# Mutating an antibody Fv against a nucleotidyltransferase domain

The target is a nucleotidyltransferase domain-containing protein from the Bacteroidota/Chlorobiota group.

Target sequence: MVKRHNRAILIAKKYIDHLRKNNIKVEKAYLYGSYANGRAHKDSDIDIVVVSSEFKGSRYDESVRLAKLRRPINLHISPLAYNPKDFTKQNLIPYEAMTNGIRIA

Starting Fv, with heavy (HC) and light (LC) chains each numbered sequentially: VH: QVQLQQSGPDVVRPGVSVKISCKGSGYDFTLYHMHWVKQSHAKSLEWIGVIEPFDDETKYNQKFKGKAAITVDKSSSTAYLELARLTSEDSAIYYCASQYGGIPMAYWGQGTSVTVSS VL: DIVLTQSPATLSVTPGDSVSLSCRASQTVNKYLHWYQQKSHESPRLLIKYASTLLSGIPSRFSGSGSGTDFTLSINSVETEDFGMYFCQQNYNYPFTFGAGTKLELK

In silico complex, binder last:
């Protein structure tokens, strides 16, 4: 349980570094979901919210772009892209990330 | 192992301020929210607020705005709660609680007693 | 603010009894409801997170159930070490709030 939690944090941090090396401006990032709250099993997704003012397309398209960058890091990474305008407590995933997530960037 | 060590008890006069410290060890302090909770003599627990040590972002219970100020010193892995213009209603035990492990208030400090006497 | 109402205020039992403690929220908190134990002169100890998930090291005689507004902490066959205060706490909306507690005491 603690081992999976700490491993997920290390993987998430490596992923954020990789995003930055690929010219993505990461303004904030959170680990959320089962790895953040200790309910993860070995097949659980590593849920990561990435916040950048440079995400101007649809959330789906930007998240797919982020997902293509996971391959050299870990295939369980499930990234979601948010523009700061939409990263507010009125939206479910931003609220969960801000309230219960782990700040990794 | 996760430890939160709080500063010792304070006995103070009305009208002054007090600053309580909470030093975290055994984990990466900057990753996890730090909460502060008041426990009055009636055994009631009140959430004061939270800070993200990464960038000092805070959220306060409206009841404590103007009374409480939450800060951190990342270099010493220490959170602080400052209480201003103390009255007898501020006499309580104050706890810090870390969000380590992915849930709010999972690990608690030992508590700091503040007594306001005339 | 979301008000958490715990009942009963006091529960007097003999070791071996099975008990249920109630926590009712004034509006939905989904599963963002947590249970703490506090013994005399100690800090609160987290027992159950997200309504029903038992923390590591907590005896299996403790269990939690509910979602939305109605939540229950159950202790199957109370032991003498279980006496103390029990609080529910929600982190669904700010400000986070606690119930007033249920005192579990020896009859």
């Amino acid at each position: 349980m603690v081992k999976r939690h700490n491993r997920a944090i290390l993987i998430a941090k490596k992923y954020i570094d990789h995003l930055r090396k690929n010219n993505i401006k990461v303004e904030k990032a959170y680990l959320y979901g089962s790895y953040a709250n200790g309910r993860a099993h070995k097949d659980s997704d590593i849920d990561i919210v990435v916040v950048s003012s440079e995400f101007k397309g649809s959330r789906y398209d930007e998240s797919v772009r982020l997902a293509k960058l996971r391959r050299p890091i870990n295939l369980h990474i499930s990234p979601l892209a948010y523009n700061p305008k939409d990263f507010t407590k009125q939206n479910l995933i931003p609220y969960e990330a801000m309230t219960n997530g782990i700040r990794i960037a | 192992q996760v430890q939160l060590q709080q500063s010792g008890p304070d006995v103070v006069r009305p009208g002054v301020s007090v600053k309580i410290s909470c030093k975290g060890s055994g984990y990466d302090f900057t990753l996890y929210h730090m909460h502060w909770v008041k426990q009055s003599h009636a055994k009631s627990l009140e959430w004061i607020g939270v800070i993200e040590p990464f960038d000092d972002e805070t959220k306060y219970n409206q009841k404590f705005k103007g009374k409480a100020a939450i800060t951190v010193d990342k270099s010493s892995s220490t959170a602080y709660l400052e209480l201003a213009r103390l009255t007898s209603e501020d006499s309580a035990i104050y706890y810090c609680a870390s969000q380590y492990g992915g849930i709010p208030m999972a690990y608690w400090g030992q508590g700091t007693s503040v007594t306001v006497s005339s | 603010d979301i008000v958490l109402t715990q009942s009963p205020a006091t529960l007097s039992v003999t070791p071996g009894d099975s008990v249920s403690l109630s926590c009712r929220a004034s509006q939905t908190v989904n599963k963002y409801l947590h249970w703490y134990q506090q013994k005399s002169h100690e800090s609160p100890r987290l027992l159950i997170k997200y309504a029903s998930t038992l923390l590591s090291g907590i005896p299996s005689r403790f269990s939690g159930s509910g979602s939305g507004t109605d939540f229950t902490l159950s202790i199957n066959s109370v032991e003498t070490e279980d006496f103390g205060m029990y609080f529910c706490q929600q982190n669904y909306n700010y400000p986070f709030t606690f119930g007033a507690g249920t005192k579990l005491e020896l009859k």

Every structure and binding change here comes from computer modelling, and none is measured.

## 1. HC F54N

Is it true that F54N, in CDR-H2, weakens binding?

Prediction: Yes, by a wide margin. HC Phe54 rests against Arg103 and Ala105 on a target strand, and with asparagine the model finds no reliable complex. A small amide probably cannot replace the ring's broad packing surface. The starting Fv remains the parent sequence.

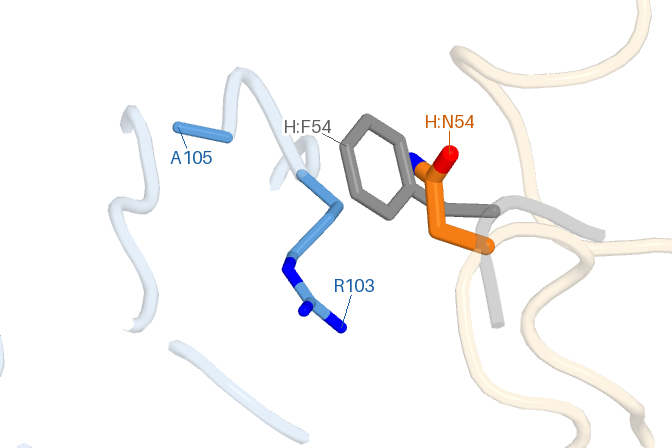
HC F54N beside target Arg103 and Ala105, with the old side chain gray, the new one orange and target residues blue. Only one of the repeated predictions is pictured each time, with dashes for its possible hydrogen bonds; only those that persist from model to model count as bonds in the text.

## 2. LC Y92L

How does Y92L, in CDR-L3, alter recognition of the target?

Prediction: Recognition improves, and Y92L joins the parent sequence. LC Tyr92 hydrogen-bonds through its backbone to target Tyr95, which leucine only grazes. The benefit may be indirect: HC Gln99 trades a hydrogen bond to the target's Thr99 backbone for bonds to the Asn100 and Gly101 backbones, and packs against Ile102. HC His33 and LC Lys49 each lose a hydrogen bond.

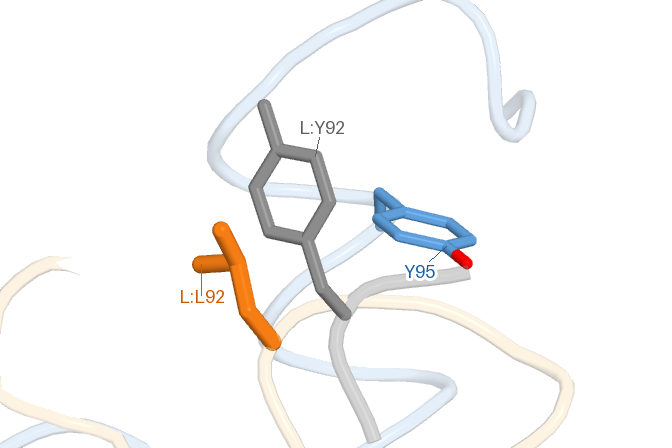
LC Y92L with target Tyr95.

## 3. LC N91S

Would N91S, in CDR-L3, leave binding unaffected?

Prediction: No, binding drops sharply, so LC Asn91 stays. Both asparagine and serine hydrogen-bond to target Asn100 through backbone and side chain. However, HC Gln99 loses its bond to that residue's backbone, hinting that the shorter serine supports the local arrangement less well.

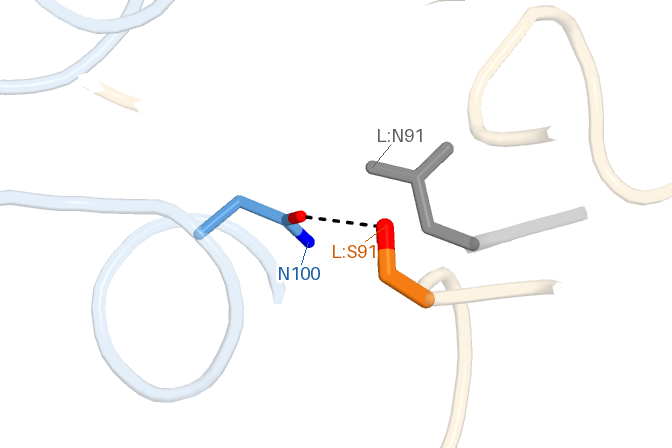
LC N91S with target Asn100.

## 4. HC E52D and HC P104S

What is the outcome of pairing E52D in CDR-H2 with P104S in CDR-H3?

Prediction: Binding is severely impaired, and neither mutation is kept. HC Glu52 forms a salt bridge with target Arg103, while HC Pro104 just brushes target Asn100. The candidate has no dependable pose. Aspartate may fall short of the arginine, or losing proline may loosen the loop, but the two effects cannot be separated.

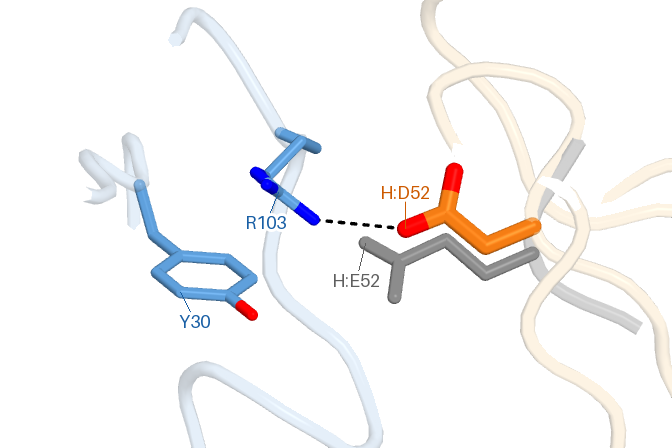
HC E52D with target Tyr30 and Arg103.

## 5. HC D55T

Does D55T, in CDR-H2, make the binder less effective?

Prediction: Yes, far less effective, so HC Asp55 stays. The aspartate forms a salt bridge with target Arg103, which neutral threonine cannot do. The model no longer settles on a binding mode, suggesting that this charge pair helps anchor the loop.

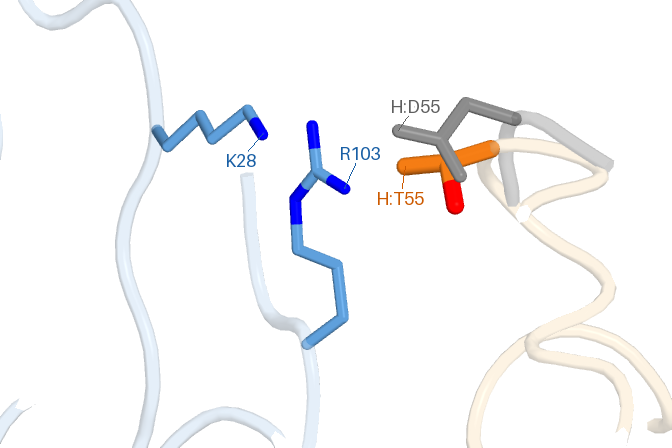
HC D55T laid onto the parent sequence's pose, with target Lys28 and Arg103.

## 6. LC K31S

What does K31S, in CDR-L1, do to recognition?

Prediction: Recognition improves, and K31S is carried forward. LC Lys31 places a positive charge close to target Arg39. Serine makes no lasting contact, so relief of repulsion is the likely benefit. Elsewhere, HC Leu31 regains a backbone hydrogen bond with target Arg103 and HC Glu52 packs against target Tyr30, although HC Gln99 leaves target Ile102.

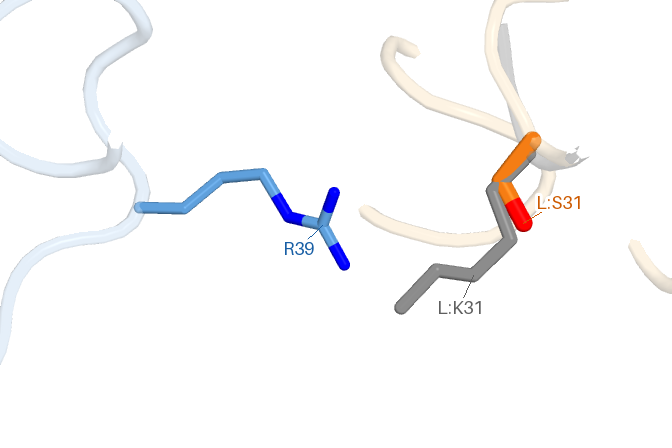
LC K31S with target Arg39.

## 7. LC N91S

Is it true that N91S binds more poorly than the parent sequence, now that K31S is present?

Prediction: Yes, it binds more weakly, and LC Asn91 is retained. Serine again preserves the hydrogen bonds to target Asn100. Some packing is gained elsewhere, while HC Leu31 loses its backbone bond to target Arg103. The contacts offer no clear explanation, but asparagine is preferred in both backgrounds.

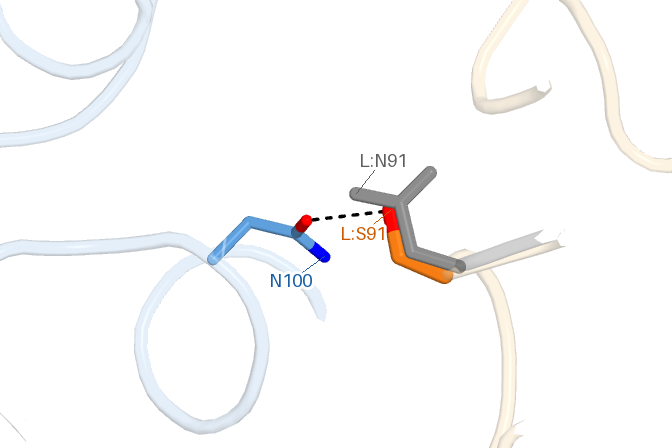
LC N91S with target Asn100.

## 8. HC H33K

How does H33K, in CDR-H1, change the way the binder recognises the target?

Prediction: Recognition improves, and H33K enters the parent sequence. Histidine hydrogen-bonds to the backbone of target Met98, while lysine reaches both Met98 and Gly101. Here a target helix ends, and its backbone carbonyls plausibly welcome a flexible, positive donor. Packing also grows at target Val2, His5 and Ile102, though some polar contacts go, including the salt bridge from HC Asp28 to target Lys13.

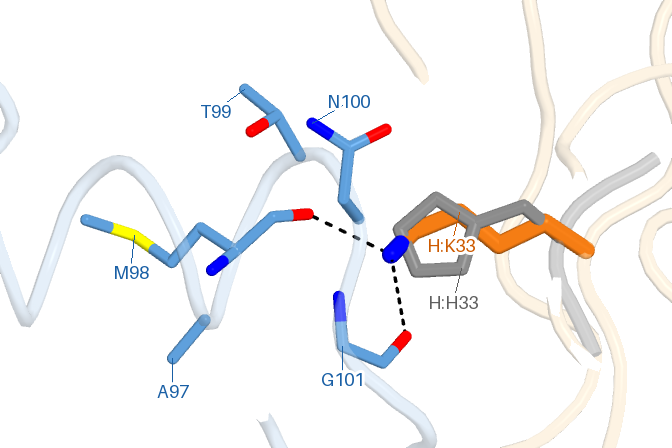
HC H33K with target Ala97 through Gly101.

## 9. HC K33E

Would binding be unaffected by K33E at the same position?

Prediction: No, binding falls steeply, and HC Lys33 stays. Glutamate cannot donate lysine's hydrogen bonds to the backbone of target Met98 and Gly101, and its negative charge probably repels their carbonyl oxygens. No convincing complex emerges.

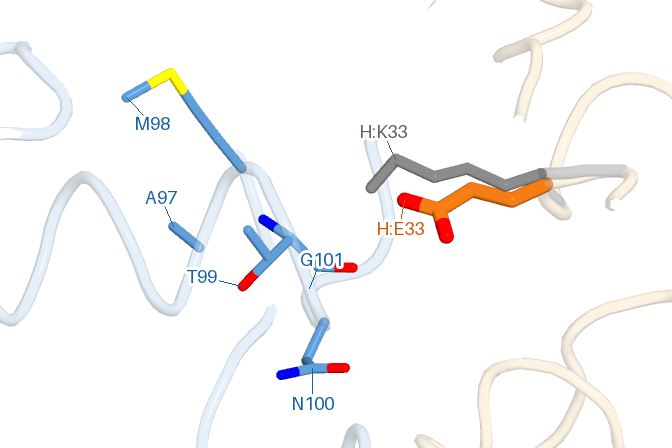
HC K33E laid onto the parent sequence's pose, with target Ala97 through Gly101.

## 10. LC Y50H

How would you characterise the outcome of Y50H, in CDR-L2?

Prediction: Binding is strongly impaired, so LC Tyr50 is kept. Both rings lie against target Asn37 and Arg39, but with histidine, HC Gln99 loses its hold on target Asn100, Gly101 and Ile102. The larger tyrosine may help seat the Fv so that CDR-H3 can reach them.

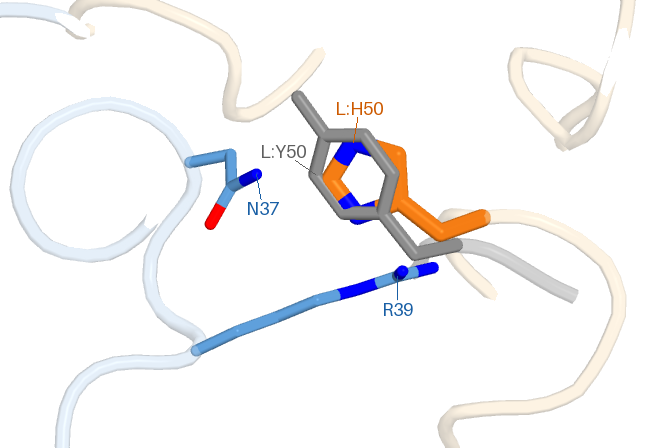
LC Y50H with target Asn37 and Arg39.

## 11. HC D55N and LC Y50R

Do D55N and Y50R together make the binder less effective?

Prediction: Yes, much less effective, and both are discarded. The model cannot place this candidate with confidence. D55N removes the charge that pairs with target Arg103, while Y50R replaces a ring packed against target Asn37 and Arg39 with a potentially repelling positive charge. Either could be responsible.

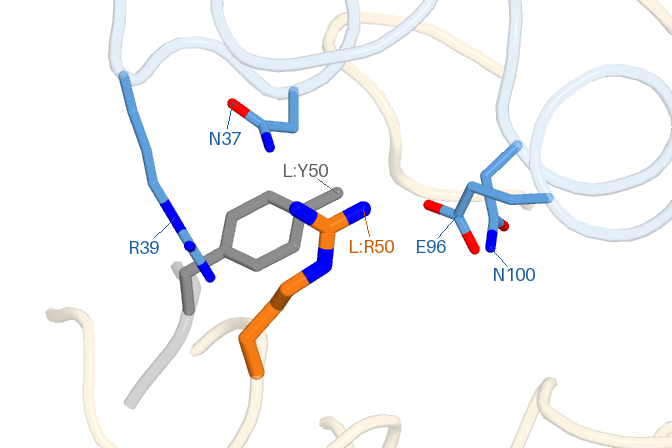
LC Y50R with target Asn37, Arg39, Glu96 and Asn100.

## 12. HC Y32K

What effect does Y32K, in CDR-H1, have on recognition?

Prediction: Recognition suffers badly, so HC Tyr32 remains. Tyrosine hydrogen-bonds to target His5 and packs against both His5 and Ile102. Lysine yields no reliable pose, probably because a slender, charged chain suits this partly nonpolar patch poorly.

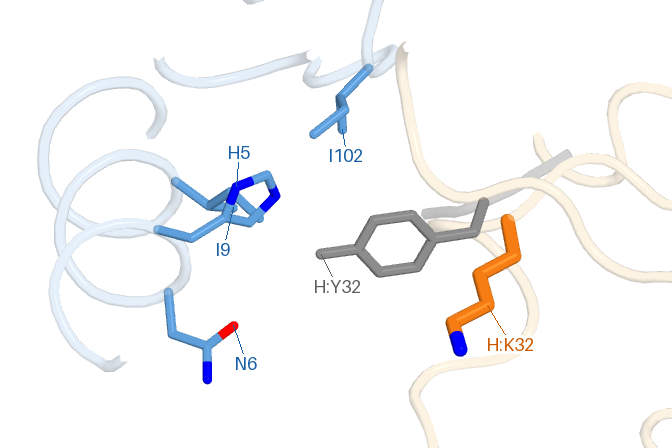
HC Y32K with target His5, Asn6, Ile9 and Ile102.

## 13. LC Y32F

Is it true that Y32F, in CDR-L1, weakens binding?

Prediction: No, binding is comparable, and the parent sequence is unchanged. LC Tyr32 hydrogen-bonds to and packs against target Glu96, whereas phenylalanine only skims target Asn100. The hydroxyl appears dispensable, perhaps because water can satisfy the glutamate instead.

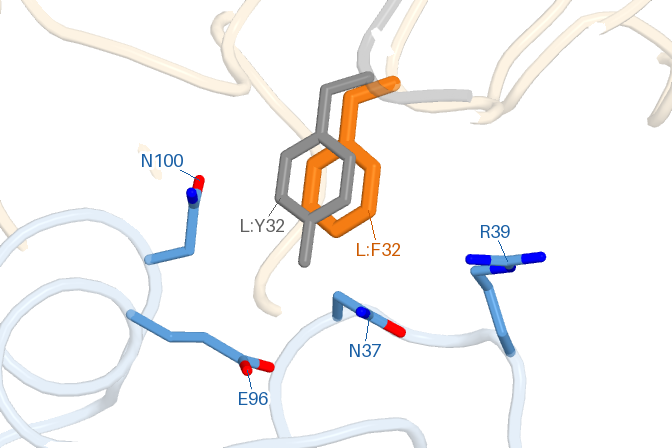
LC Y32F with target Asn37, Arg39, Glu96 and Asn100.

## 14. HC F54Y

How does F54Y, in CDR-H2, alter recognition?

Prediction: Recognition is about the same, so HC Phe54 stays. Tyrosine covers target Arg103 and Ala105 as phenylalanine does, and its hydroxyl finds no new partner. HC Gln99 loses its packing against target Ile102 at no evident cost.

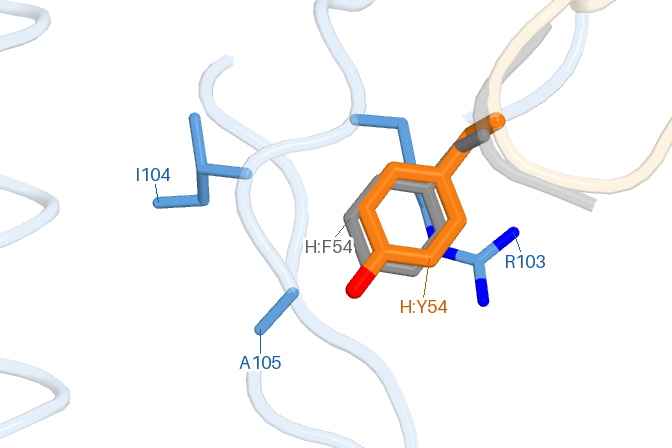
HC F54Y with target Arg103, Ile104 and Ala105.

## 15. HC F54H

Would F54H leave binding unaffected?

Prediction: Yes, essentially unaffected, and the mutation is not adopted. Histidine keeps the packing against target Arg103 and Ala105 despite being smaller and more polar. Set beside the asparagine result, this suggests that a flat aromatic ring matters more here than hydrophobicity.

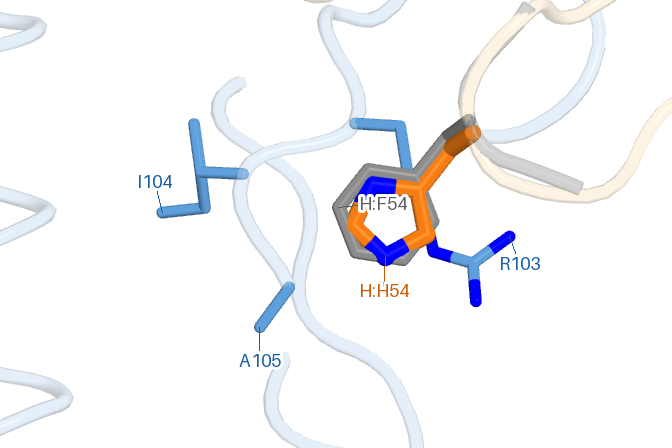
HC F54H with target Arg103, Ile104 and Ala105.

## 16. HC Q99R and LC N93I

What is the outcome of combining Q99R in CDR-H3 with N93I in CDR-L3?

Prediction: Binding improves, and both mutations are kept. HC Arg99 preserves glutamine's packing on target Ile102 and its hydrogen bonds to the Asn100 and Gly101 backbones, then adds one to the Ala36 backbone. LC residue 93 makes only glancing contact with target Tyr95 before and after. Elsewhere, LC Tyr50 gains a hydrogen bond to target Asn37, HC Leu31 and LC Phe96 add packing, and LC Lys49 loses a hydrogen bond. Arginine's reach and multiple donors offer a tempting explanation, but neither mutation is tested alone.

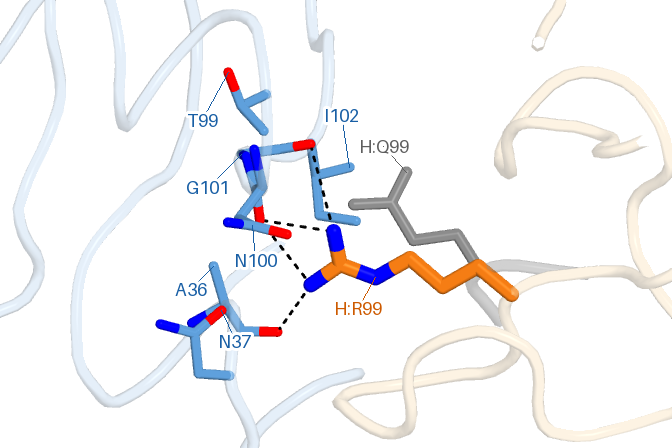
HC Q99R with target Ala36, Asn37 and Thr99 through Ile102.

## What this target wants from a binder

Candidate 16 is the best design overall, carrying HC H33K and Q99R with LC K31S, Y92L and N93I. Its interface is modelled with confidence, and its predicted binding is far better than that of the starting Fv.

Final sequence: VH: QVQLQQSGPDVVRPGVSVKISCKGSGYDFTLYKMHWVKQSHAKSLEWIGVIEPFDDETKYNQKFKGKAAITVDKSSSTAYLELARLTSEDSAIYYCASRYGGIPMAYWGQGTSVTVSS VL: DIVLTQSPATLSVTPGDSVSLSCRASQTVNSYLHWYQQKSHESPRLLIKYASTLLSGIPSRFSGSGSGTDFTLSINSVETEDFGMYFCQQNLIYPFTFGAGTKLELK

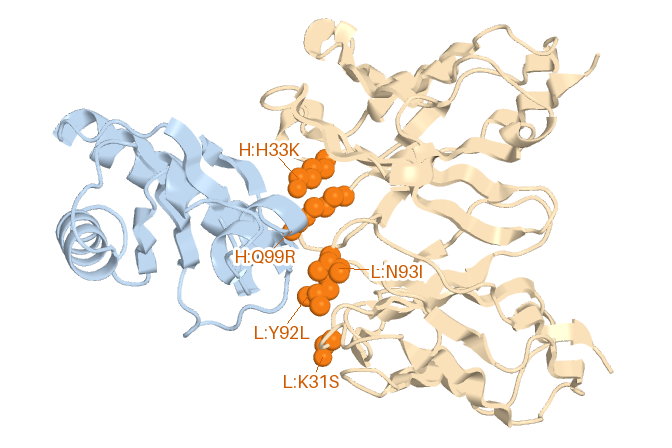
The final complex, with the target pale blue, the binder pale orange and side chains that differ from the start shown as orange spheres.

The predictions favor long, positive hydrogen-bond donors facing the target backbone from Met98 to Gly101: lysine at HC 33 and, less certainly, arginine at HC 99. Beside them, asparagine is preferred over serine at LC 91 for engaging target Asn100.

Target Arg103 calls for an acid at HC 55 and an aromatic ring at HC 54, where phenylalanine, tyrosine and histidine all serve. Tyrosine is favored at HC 32, against target His5 and Ile102, and at LC 50, against target Asn37 and Arg39. LC 32 accepts tyrosine or phenylalanine, and LC 92 does better with leucine than tyrosine.

The predictions argue against an acid at HC 33, lysine at LC 31 near target Arg39, and loss of the charge at HC 55. They also discourage giving up the rings at HC 32 and HC 54, or shrinking LC Tyr50 to histidine.